Client: The target is a bacterial cytoplasmic protein, possibly just one domain of it.

Target sequence: MSVFDLSEDHPLRLAHKKSSNHRADIERSQRCGCFFCKKTFGPDQIVDWVDEDSTALCPECGIDSVIGDASDVQITKAFLEEMHTAWFAVS

Starting minibinder: MSRRERLEIIRKRIQEFAGEDGDQPNAVARFLVANGVSPEDALEVMRRSKNFDEFLVEFRRWVRAQ

The two are predicted to dock like this:
Amino acid sequence: MSVFDLSEDHPLRLAHKKSSNHRADIERSQRCGCFFCKKTFGPDQIVDWVDEDSTALCPECGIDSVIGDASDVQITKAFLEEMHTAWFAVS
Amino acid sequence: MSRRERLEIIRKRIQEFAGEDGDQPNAVARFLVANGVSPEDALEVMRRSKNFDEFLVEFRRWVRAQ
Repeated sequence: MSVFDLSEDHPLRLAHKKSSNHRADIERSQRCGCFFCKKTFGPDQIVDWVDEDSTALCPECGIDSVIGDASDVQITKAFLEEMHTAWFAVS
Repeated sequence: MSRRERLEIIRKRIQEFAGEDGDQPNAVARFLVANGVSPEDALEVMRRSKNFDEFLVEFRRWVRAQ
């Protein structure tokens, strides 16, 4: 099943929208997570941005899959694993 | 070429091809980079596609073949 078959208001789609053009939310966050490599870090660890400096790249793996906790999500291992499966797993 | 450089190239070109930077174009770009697809290969498929919808069909076929 492709994530693109999910409705736009599905929780996985809504959380995914928080992974880009999100600098204001990142700067308000205390904890960020990457749903590709599943590591967590503080927003001050982020050194690379794309989309005219509005979208964070993960400081560990370099993928634009960062979400901050100010985006109304809890940055837990389970959350990052679910997002990874939805957006990166091929099976 | 670094992952950041690949992402910037592929992301920009897919966004331009789609006419938007919404979650579908961005997820496709991210998926291609995460799977080691070169910018040259991605651009070639885009050149052969009439529009973004046709590119998505090719992308979904590639995903199923993995």

Consultant: All structures and binding effects discussed here are computed predictions, not laboratory measurements.

Client: What does R3L do to the starting design?

Consultant: That variant is predicted to bind far more weakly. Arg3, in the binder's first helix, hydrogen bonds to the backbone of target Cys61 and rests against target Ile63. With leucine, no reliable binding arrangement emerges. Leucine is hydrophobic, but its side chain cannot donate that hydrogen bond, which may be the problem. The start remains our reference, the best design so far.

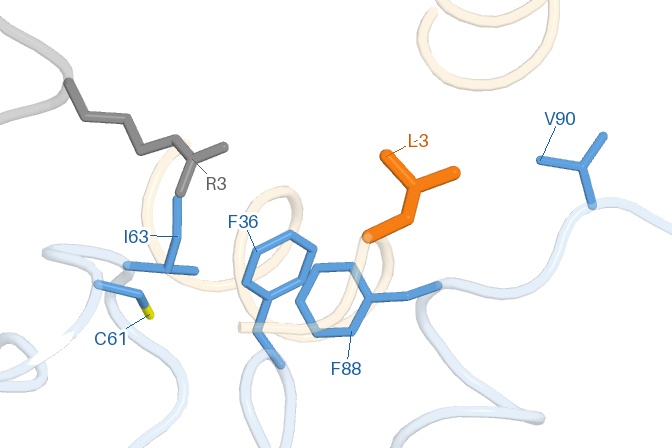
R3L overlaid on the reference pose, with the old side chain gray, the new one orange, and target residues including Cys61 and Ile63 blue. Dashes in these pictures mark polar contacts in a single prediction; the text counts only contacts that most of the models share.

Client: How about V33S, in the second helix?

Consultant: It too is predicted to bind much more weakly. Binder Val33 only grazes target Ile63, yet the serine variant cannot be placed with confidence. So slight a contact hardly explains the loss. Perhaps a small polar residue unsettles the helix or its packing.

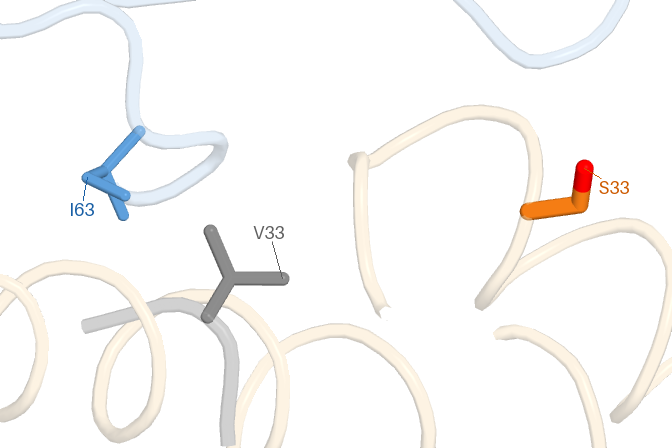
V33S superimposed on the reference pose, beside target Ile63.

Client: And L7N?

Consultant: Predicted binding is again far weaker. Leu7, in the binder's first helix, lies against target Asp64, whereas the asparagine variant has no dependable pose. Although that neighbor is charged, leucine's nonpolar shape or its greater preference for helices seems to matter.

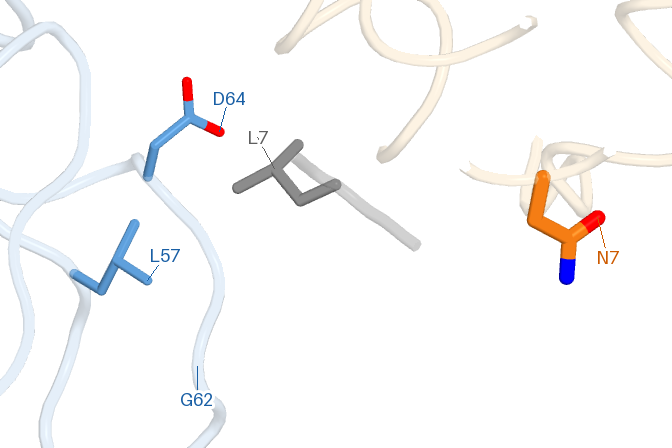
L7N on the reference pose, with target Leu57, Gly62 and Asp64.

Client: What happens with R11K?

Consultant: The variant is predicted to bind far more tightly and becomes the reference. Arg11, in the binder's first helix, forms salt bridges with target Asp51 and Asp64. Lysine keeps them and also nestles against Asp64, while binder Phe31 loses touch with target Val90. The shorter cation may fit this acidic patch better, though the contacts change little for so large a gain.

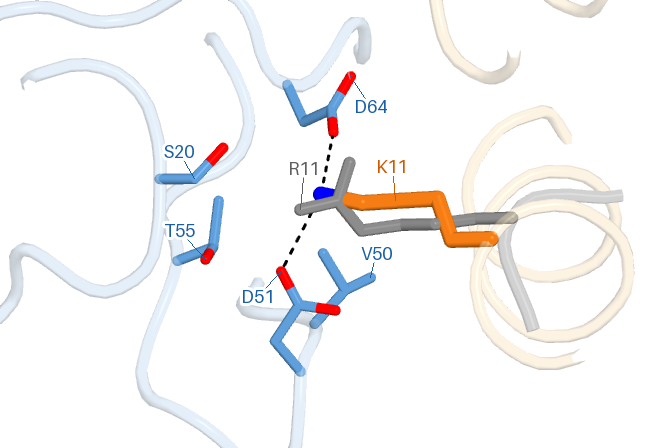
R11K with nearby target residues, including Asp51 and Asp64.

Client: With Lys11 in place, what about R4P/R30P?

Consultant: This pair is predicted to bind much more weakly. In the reference, binder Arg4 touches target Asp48 and Leu57 and hydrogen bonds to the Trp49 backbone. Binder Arg30 forms a salt bridge with target Asp64, leans on Phe88, and hydrogen bonds to His16, Ser19, Ser20 and the Asp64 backbone. The variant yields no credible complex. Proline lacks arginine's polar groups and tends to disrupt helices, so either mutation could be responsible.

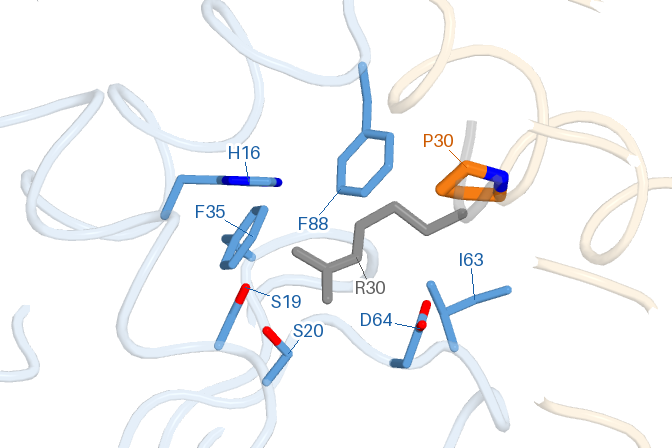
R30P among target residues including His16, Ser19, Ser20 and Asp64.

Client: How does R3K/V28R fare?

Consultant: It is predicted to bind far more weakly, with no trustworthy pose. Lysine keeps the charge of binder Arg3 but may not reproduce its bond to the target Cys61 backbone. Binder Val28 sits against target Phe4, where a long, charged arginine could be hard to accommodate. Their effects cannot be separated here.

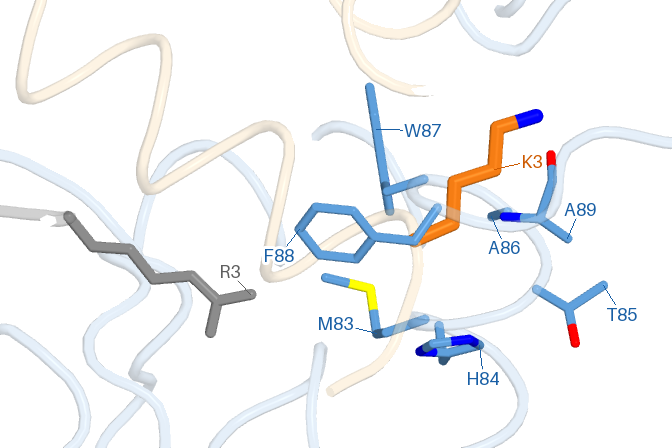
R3K overlaid on the reference pose, with target residues Met83 through Ala89 drawn.

Client: What about N35H/F59M?

Consultant: Together they give a design predicted to bind much more tightly, and both carry forward. Asn35, in the binder's second helix, has no lasting target contact, but histidine hydrogen bonds to the backbone of target Phe88 and lies against Phe88 and Val90. In the fourth helix, binder Phe59 touches target Phe4, while methionine makes no consistent contact.

Elsewhere, binder Arg3 gains target Gly62, binder Val33 gains target Ile63, binder Arg4 trades target Asp48 for Val50, and binder Val28 leaves target Phe4. A histidine ring that offers both packing and a hydrogen bond is a plausible explanation, but neither mutation is seen alone.

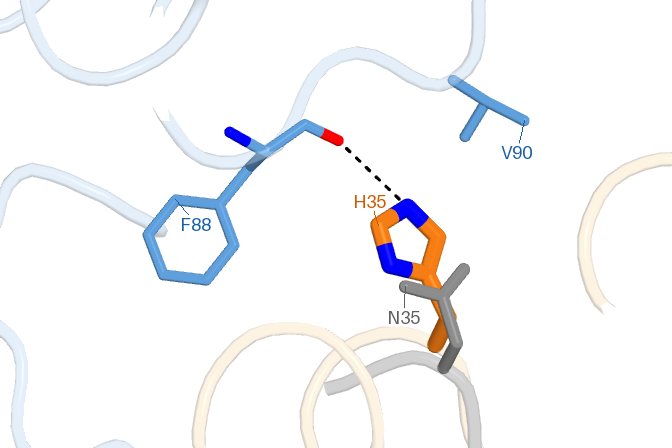
N35H beside target Phe88 and Val90.

Client: And if R4K/Q24M/V28A is added?

Consultant: The result is predicted to bind more tightly, making it the new reference. Binder Lys4 keeps arginine's contacts with target Val50 and Leu57, and adds a salt bridge to Asp48 and a hydrogen bond to the Trp49 backbone. Where binder Gln24 meets only target Phe4, methionine also reaches Arg13 and Trp87. Binder Ala28 just brushes target Phe4, and the binder's Leu56, Met59 and Arg60 now settle against that ring too. Better charge pairing and fuller coverage of the ring could both contribute.

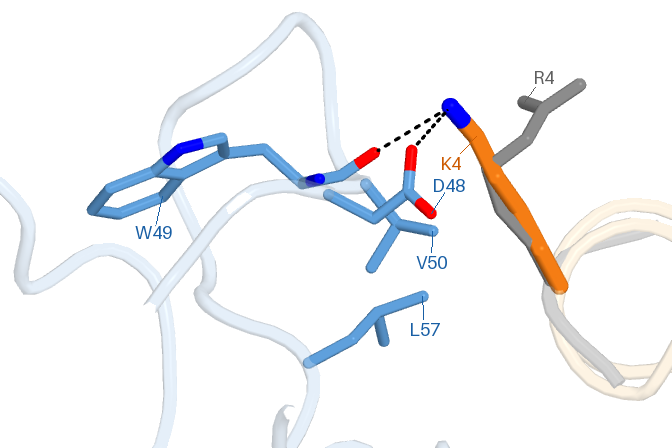
R4K with target Asp48, Trp49, Val50 and Leu57.

Client: What comes of A27G/V63F/R64K?

Consultant: That combination is predicted to bind more weakly. Binder Ala27 fits against target Phe4 and Trp87, whereas glycine only skims His16 and Trp87. In the binder's fourth helix, Phe63 touches target Val90 as valine does. Binder Lys64 gives up arginine's contacts with target Val90 and Ser91, including a hydrogen bond to the Ser91 backbone. Binder Asp23 gains a backbone hydrogen bond with target His16 and a salt bridge to Lys17, apparently too little to compensate.

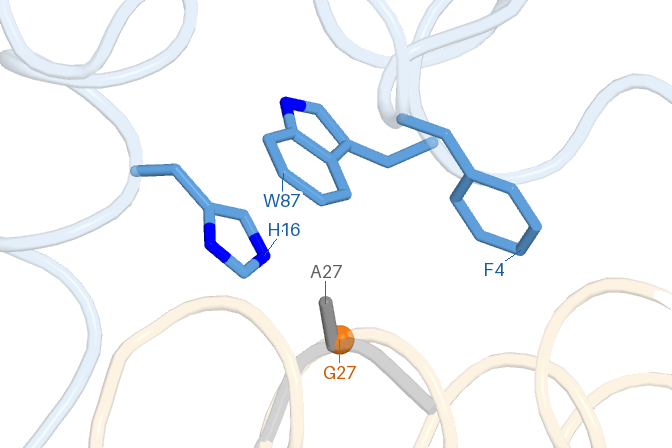
A27G near target Phe4, His16 and Trp87.

Client: What if M24Q alone restores the glutamine?

Consultant: Predicted binding is about the same, so the reference keeps Met24. Glutamine loses target Arg13 and Trp87, but stays against Phe4 and hydrogen bonds to its backbone. Binder Arg60 also leaves target Phe4, while binder Arg64 gains a bond to the target Val90 backbone. This suggests that the benefit of R4K/Q24M/V28A owes more to R4K, V28A or both than to methionine.

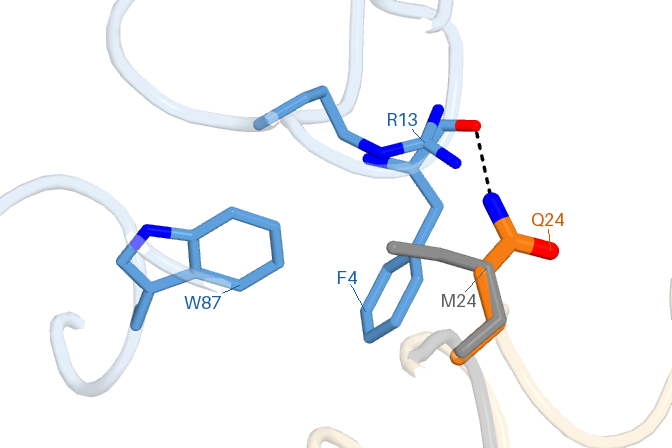
M24Q with target Phe4, Arg13 and Trp87.

Client: How does D23W/M24K/H35M compare?

Consultant: It is predicted to bind far more weakly, and its placement on the target is uncertain. Tryptophan cannot keep binder Asp23's salt bridge with target Arg13, and binder Lys24 would bring a positive charge near that same arginine. Methionine also lacks the donor that binder His35 offers the target Phe88 backbone. Any of these could hurt.

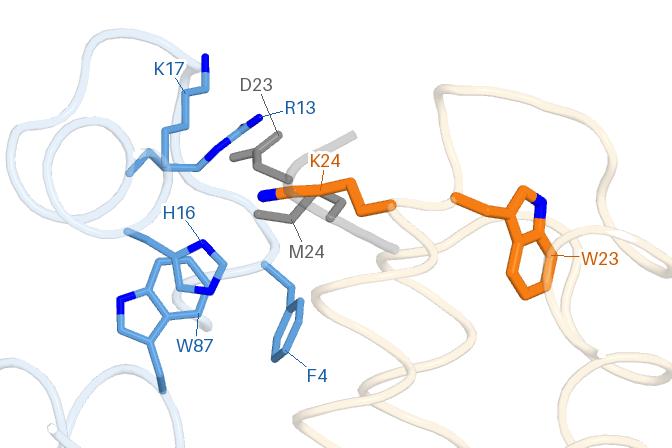
D23W/M24K superimposed on the reference pose, with target Phe4, Arg13, His16, Lys17 and Trp87.

Client: And K4R/A34N/L56I?

Consultant: The prediction is that it binds much more weakly. Binder Arg4 retains target Leu57 and the Trp49 backbone bond, but loses Val50 and the Asp48 salt bridge. Binder Ala34 occupies a hydrophobic patch of target Phe36, Ile63 and Phe88, where the larger, polar asparagine loses Ile63. Binder Ile56 touches target Phe4 as leucine does.

Binder Met24 and Phe31 also part from target Trp87 and Phe88, respectively, though binder Arg30 gains a bond to the target Ser19 backbone. The missing salt bridge and the polar group in a greasy patch are both suspects.

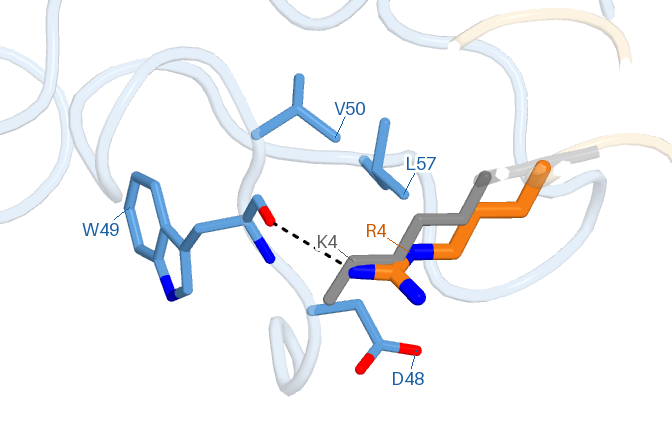
K4R alongside target Asp48, Trp49, Val50 and Leu57.

Client: What does A27Q do?

Consultant: It leaves predicted binding essentially unchanged, and Ala27 stays. Glutamine preserves the contacts with target Phe4 and Trp87 and adds hydrogen bonds to His16 and the Trp87 backbone. Binder Asp23 also pairs with target Lys17, and binder Arg30 touches target Ser65. There seems to be room for a longer side chain, but the cost of ordering it and stripping away its water may cancel the new bonds.

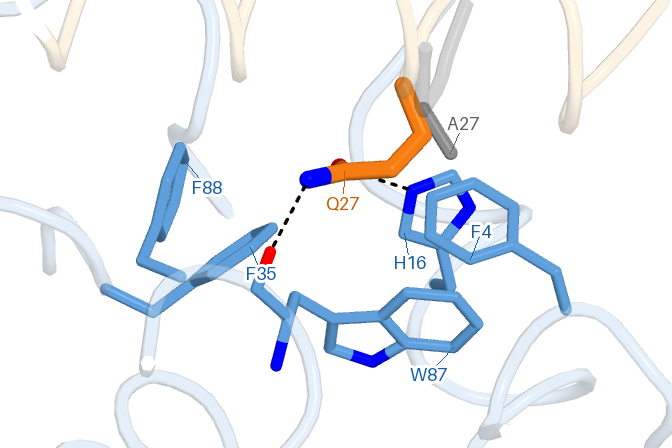
A27Q among target residues including Phe4, His16 and Trp87.

Client: Back in the first helix, what about L7Y?

Consultant: With tyrosine, the design is predicted to bind far more weakly. It keeps leucine's contact with target Asp64, reaches Val50, and hydrogen bonds to Asp51 and Asp64. However, the salt bridges from binder Lys4 to target Asp48 and from binder Lys11 to target Asp64 disappear, as does binder Val33's contact with target Ile63. The bulky ring probably makes its own bonds at the expense of its neighbors'.

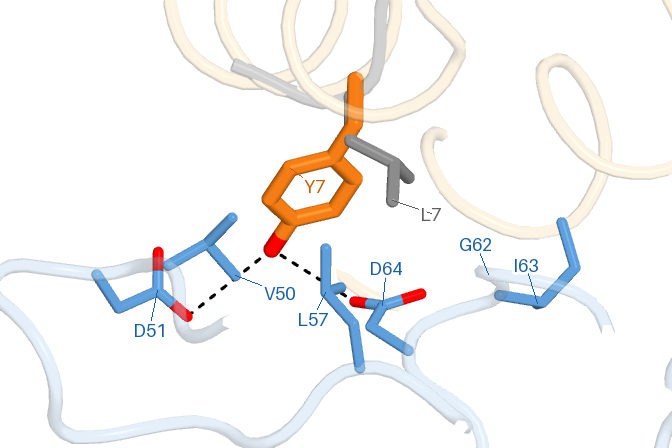
L7Y with target residues including Val50, Asp51 and Asp64.

Client: What is the effect of K4V/E8D?

Consultant: This variant is predicted to bind more weakly. Binder Val4 still touches target Asp48 and Leu57, but cannot form lysine's salt bridge or its bond to the Trp49 backbone. Shortening binder Glu8 to aspartate removes its contact with target Val50, and binder Val33 slips off target Ile63. Both new residues also suit helices less well, which may add to the loss.

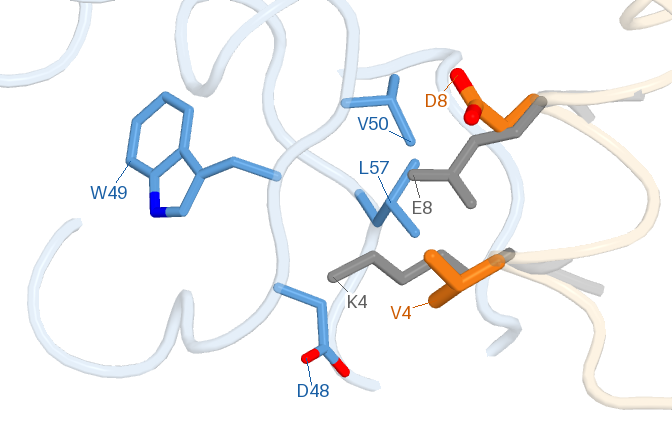
K4V/E8D near target Asp48, Trp49, Val50 and Leu57.

Client: How about A27T/F31M/V63W?

Consultant: Much weaker binding is predicted. Binder Thr27 still meets target Phe4 and Trp87, and binder Trp63 still meets target Val90. Binder Phe31 spans target Phe88 and Val90, but methionine reaches only Phe88. Binder His35 loses its bond to the target Phe88 backbone, and binder Lys4 and Met59 lose target Val50 and Phe4, respectively, although binder Asp23 gains a salt bridge to target Lys17. The new shapes may shift the whole fit, with no single mutation clearly to blame.

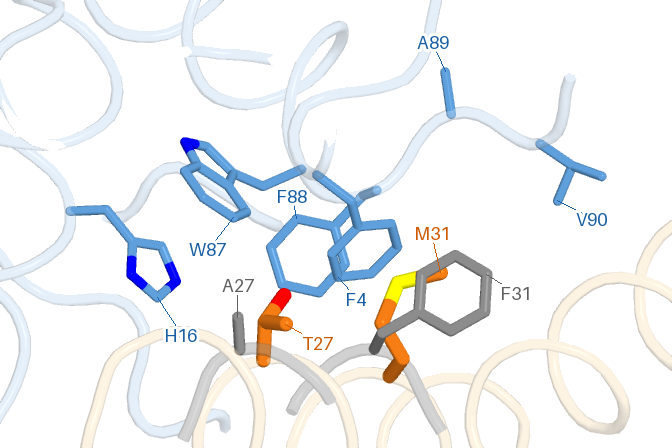
A27T/F31M with target residues including Phe4, Trp87, Phe88 and Val90.

Client: And L7F/R60A?

Consultant: Compared with the reference, it is predicted to bind far more weakly. Binder Phe7 touches target Leu57 and Ile63 as well as Asp64, while binder Ala60 loses arginine's contact with target Phe4. Binder Arg30 gains a bond to the target Ser19 backbone, but binder Ala27 leaves target Phe4. As with tyrosine, binder Lys4 loses its salt bridge to target Asp48 and binder Val33 loses target Ile63. That repetition suggests crowding by the ring, though R60A may contribute.

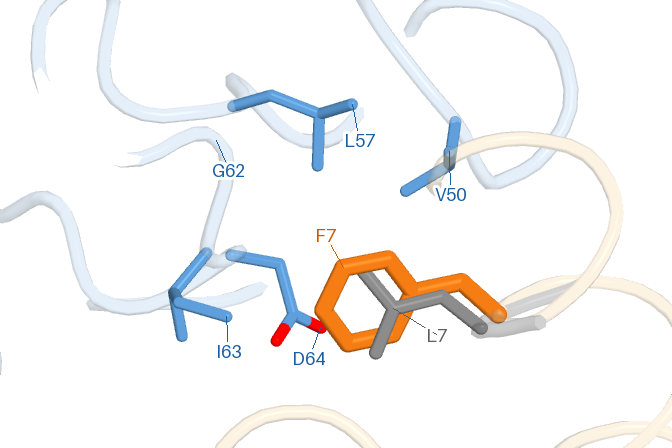
L7F among target residues including Leu57, Ile63 and Asp64.

Client: Which design ranks best overall?

Consultant: The one carrying R4K/R11K/Q24M/V28A/N35H/F59M. It is predicted to bind far more tightly than the start, with a confidently modelled interface.

Its sequence is: MSRKERLEIIKKRIQEFAGEDGDMPNAAARFLVAHGVSPEDALEVMRRSKNFDEFLVEMRRWVRAQ

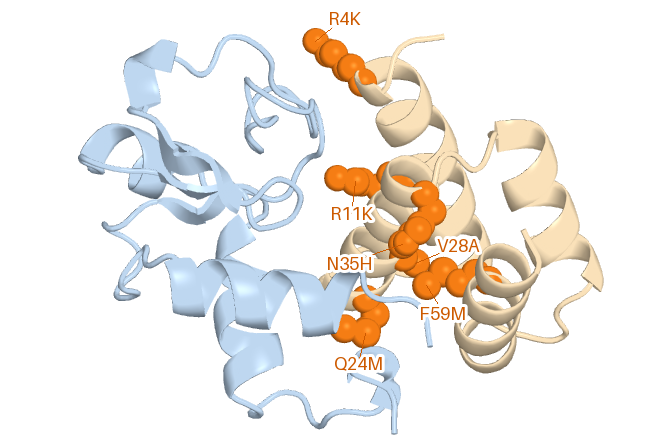
The whole final complex, with the target pale blue, the binder pale orange, and side chains that differ from the start as orange spheres.

Client: So what does this target want from a binder?

Consultant: In the binder's first helix, the predictions favor positive side chains: Arg3 for the target Cys61 backbone, Lys4 for target Asp48, and Lys11 for target Asp51 and Asp64. Arginine and lysine are not interchangeable, as binder position 11 shows most directly. Between these charges, binder Leu7 fares better than asparagine or an aromatic ring.

In the second helix, the favored design pairs binder Asp23 with target Arg13 and sets binder Arg30 among target His16, Ser19, Ser20 and Asp64. The binder's nonpolar Phe31, Val33 and Ala34 cover the surface formed by target Phe36, Ile63, Phe88 and Val90, and binder His35 adds a hydrogen bond to the target backbone. The fourth helix lies against target Phe4, Val90 and Ser91. Many of these preferences rest on combined mutations and are less certain. Binder positions 24 and 27 each tolerate glutamine.

The predictions argue against prolines in the contacting helices, polar replacements for binder Val33 and probably Ala34, and bulky side chains that gain contacts while breaking nearby salt bridges.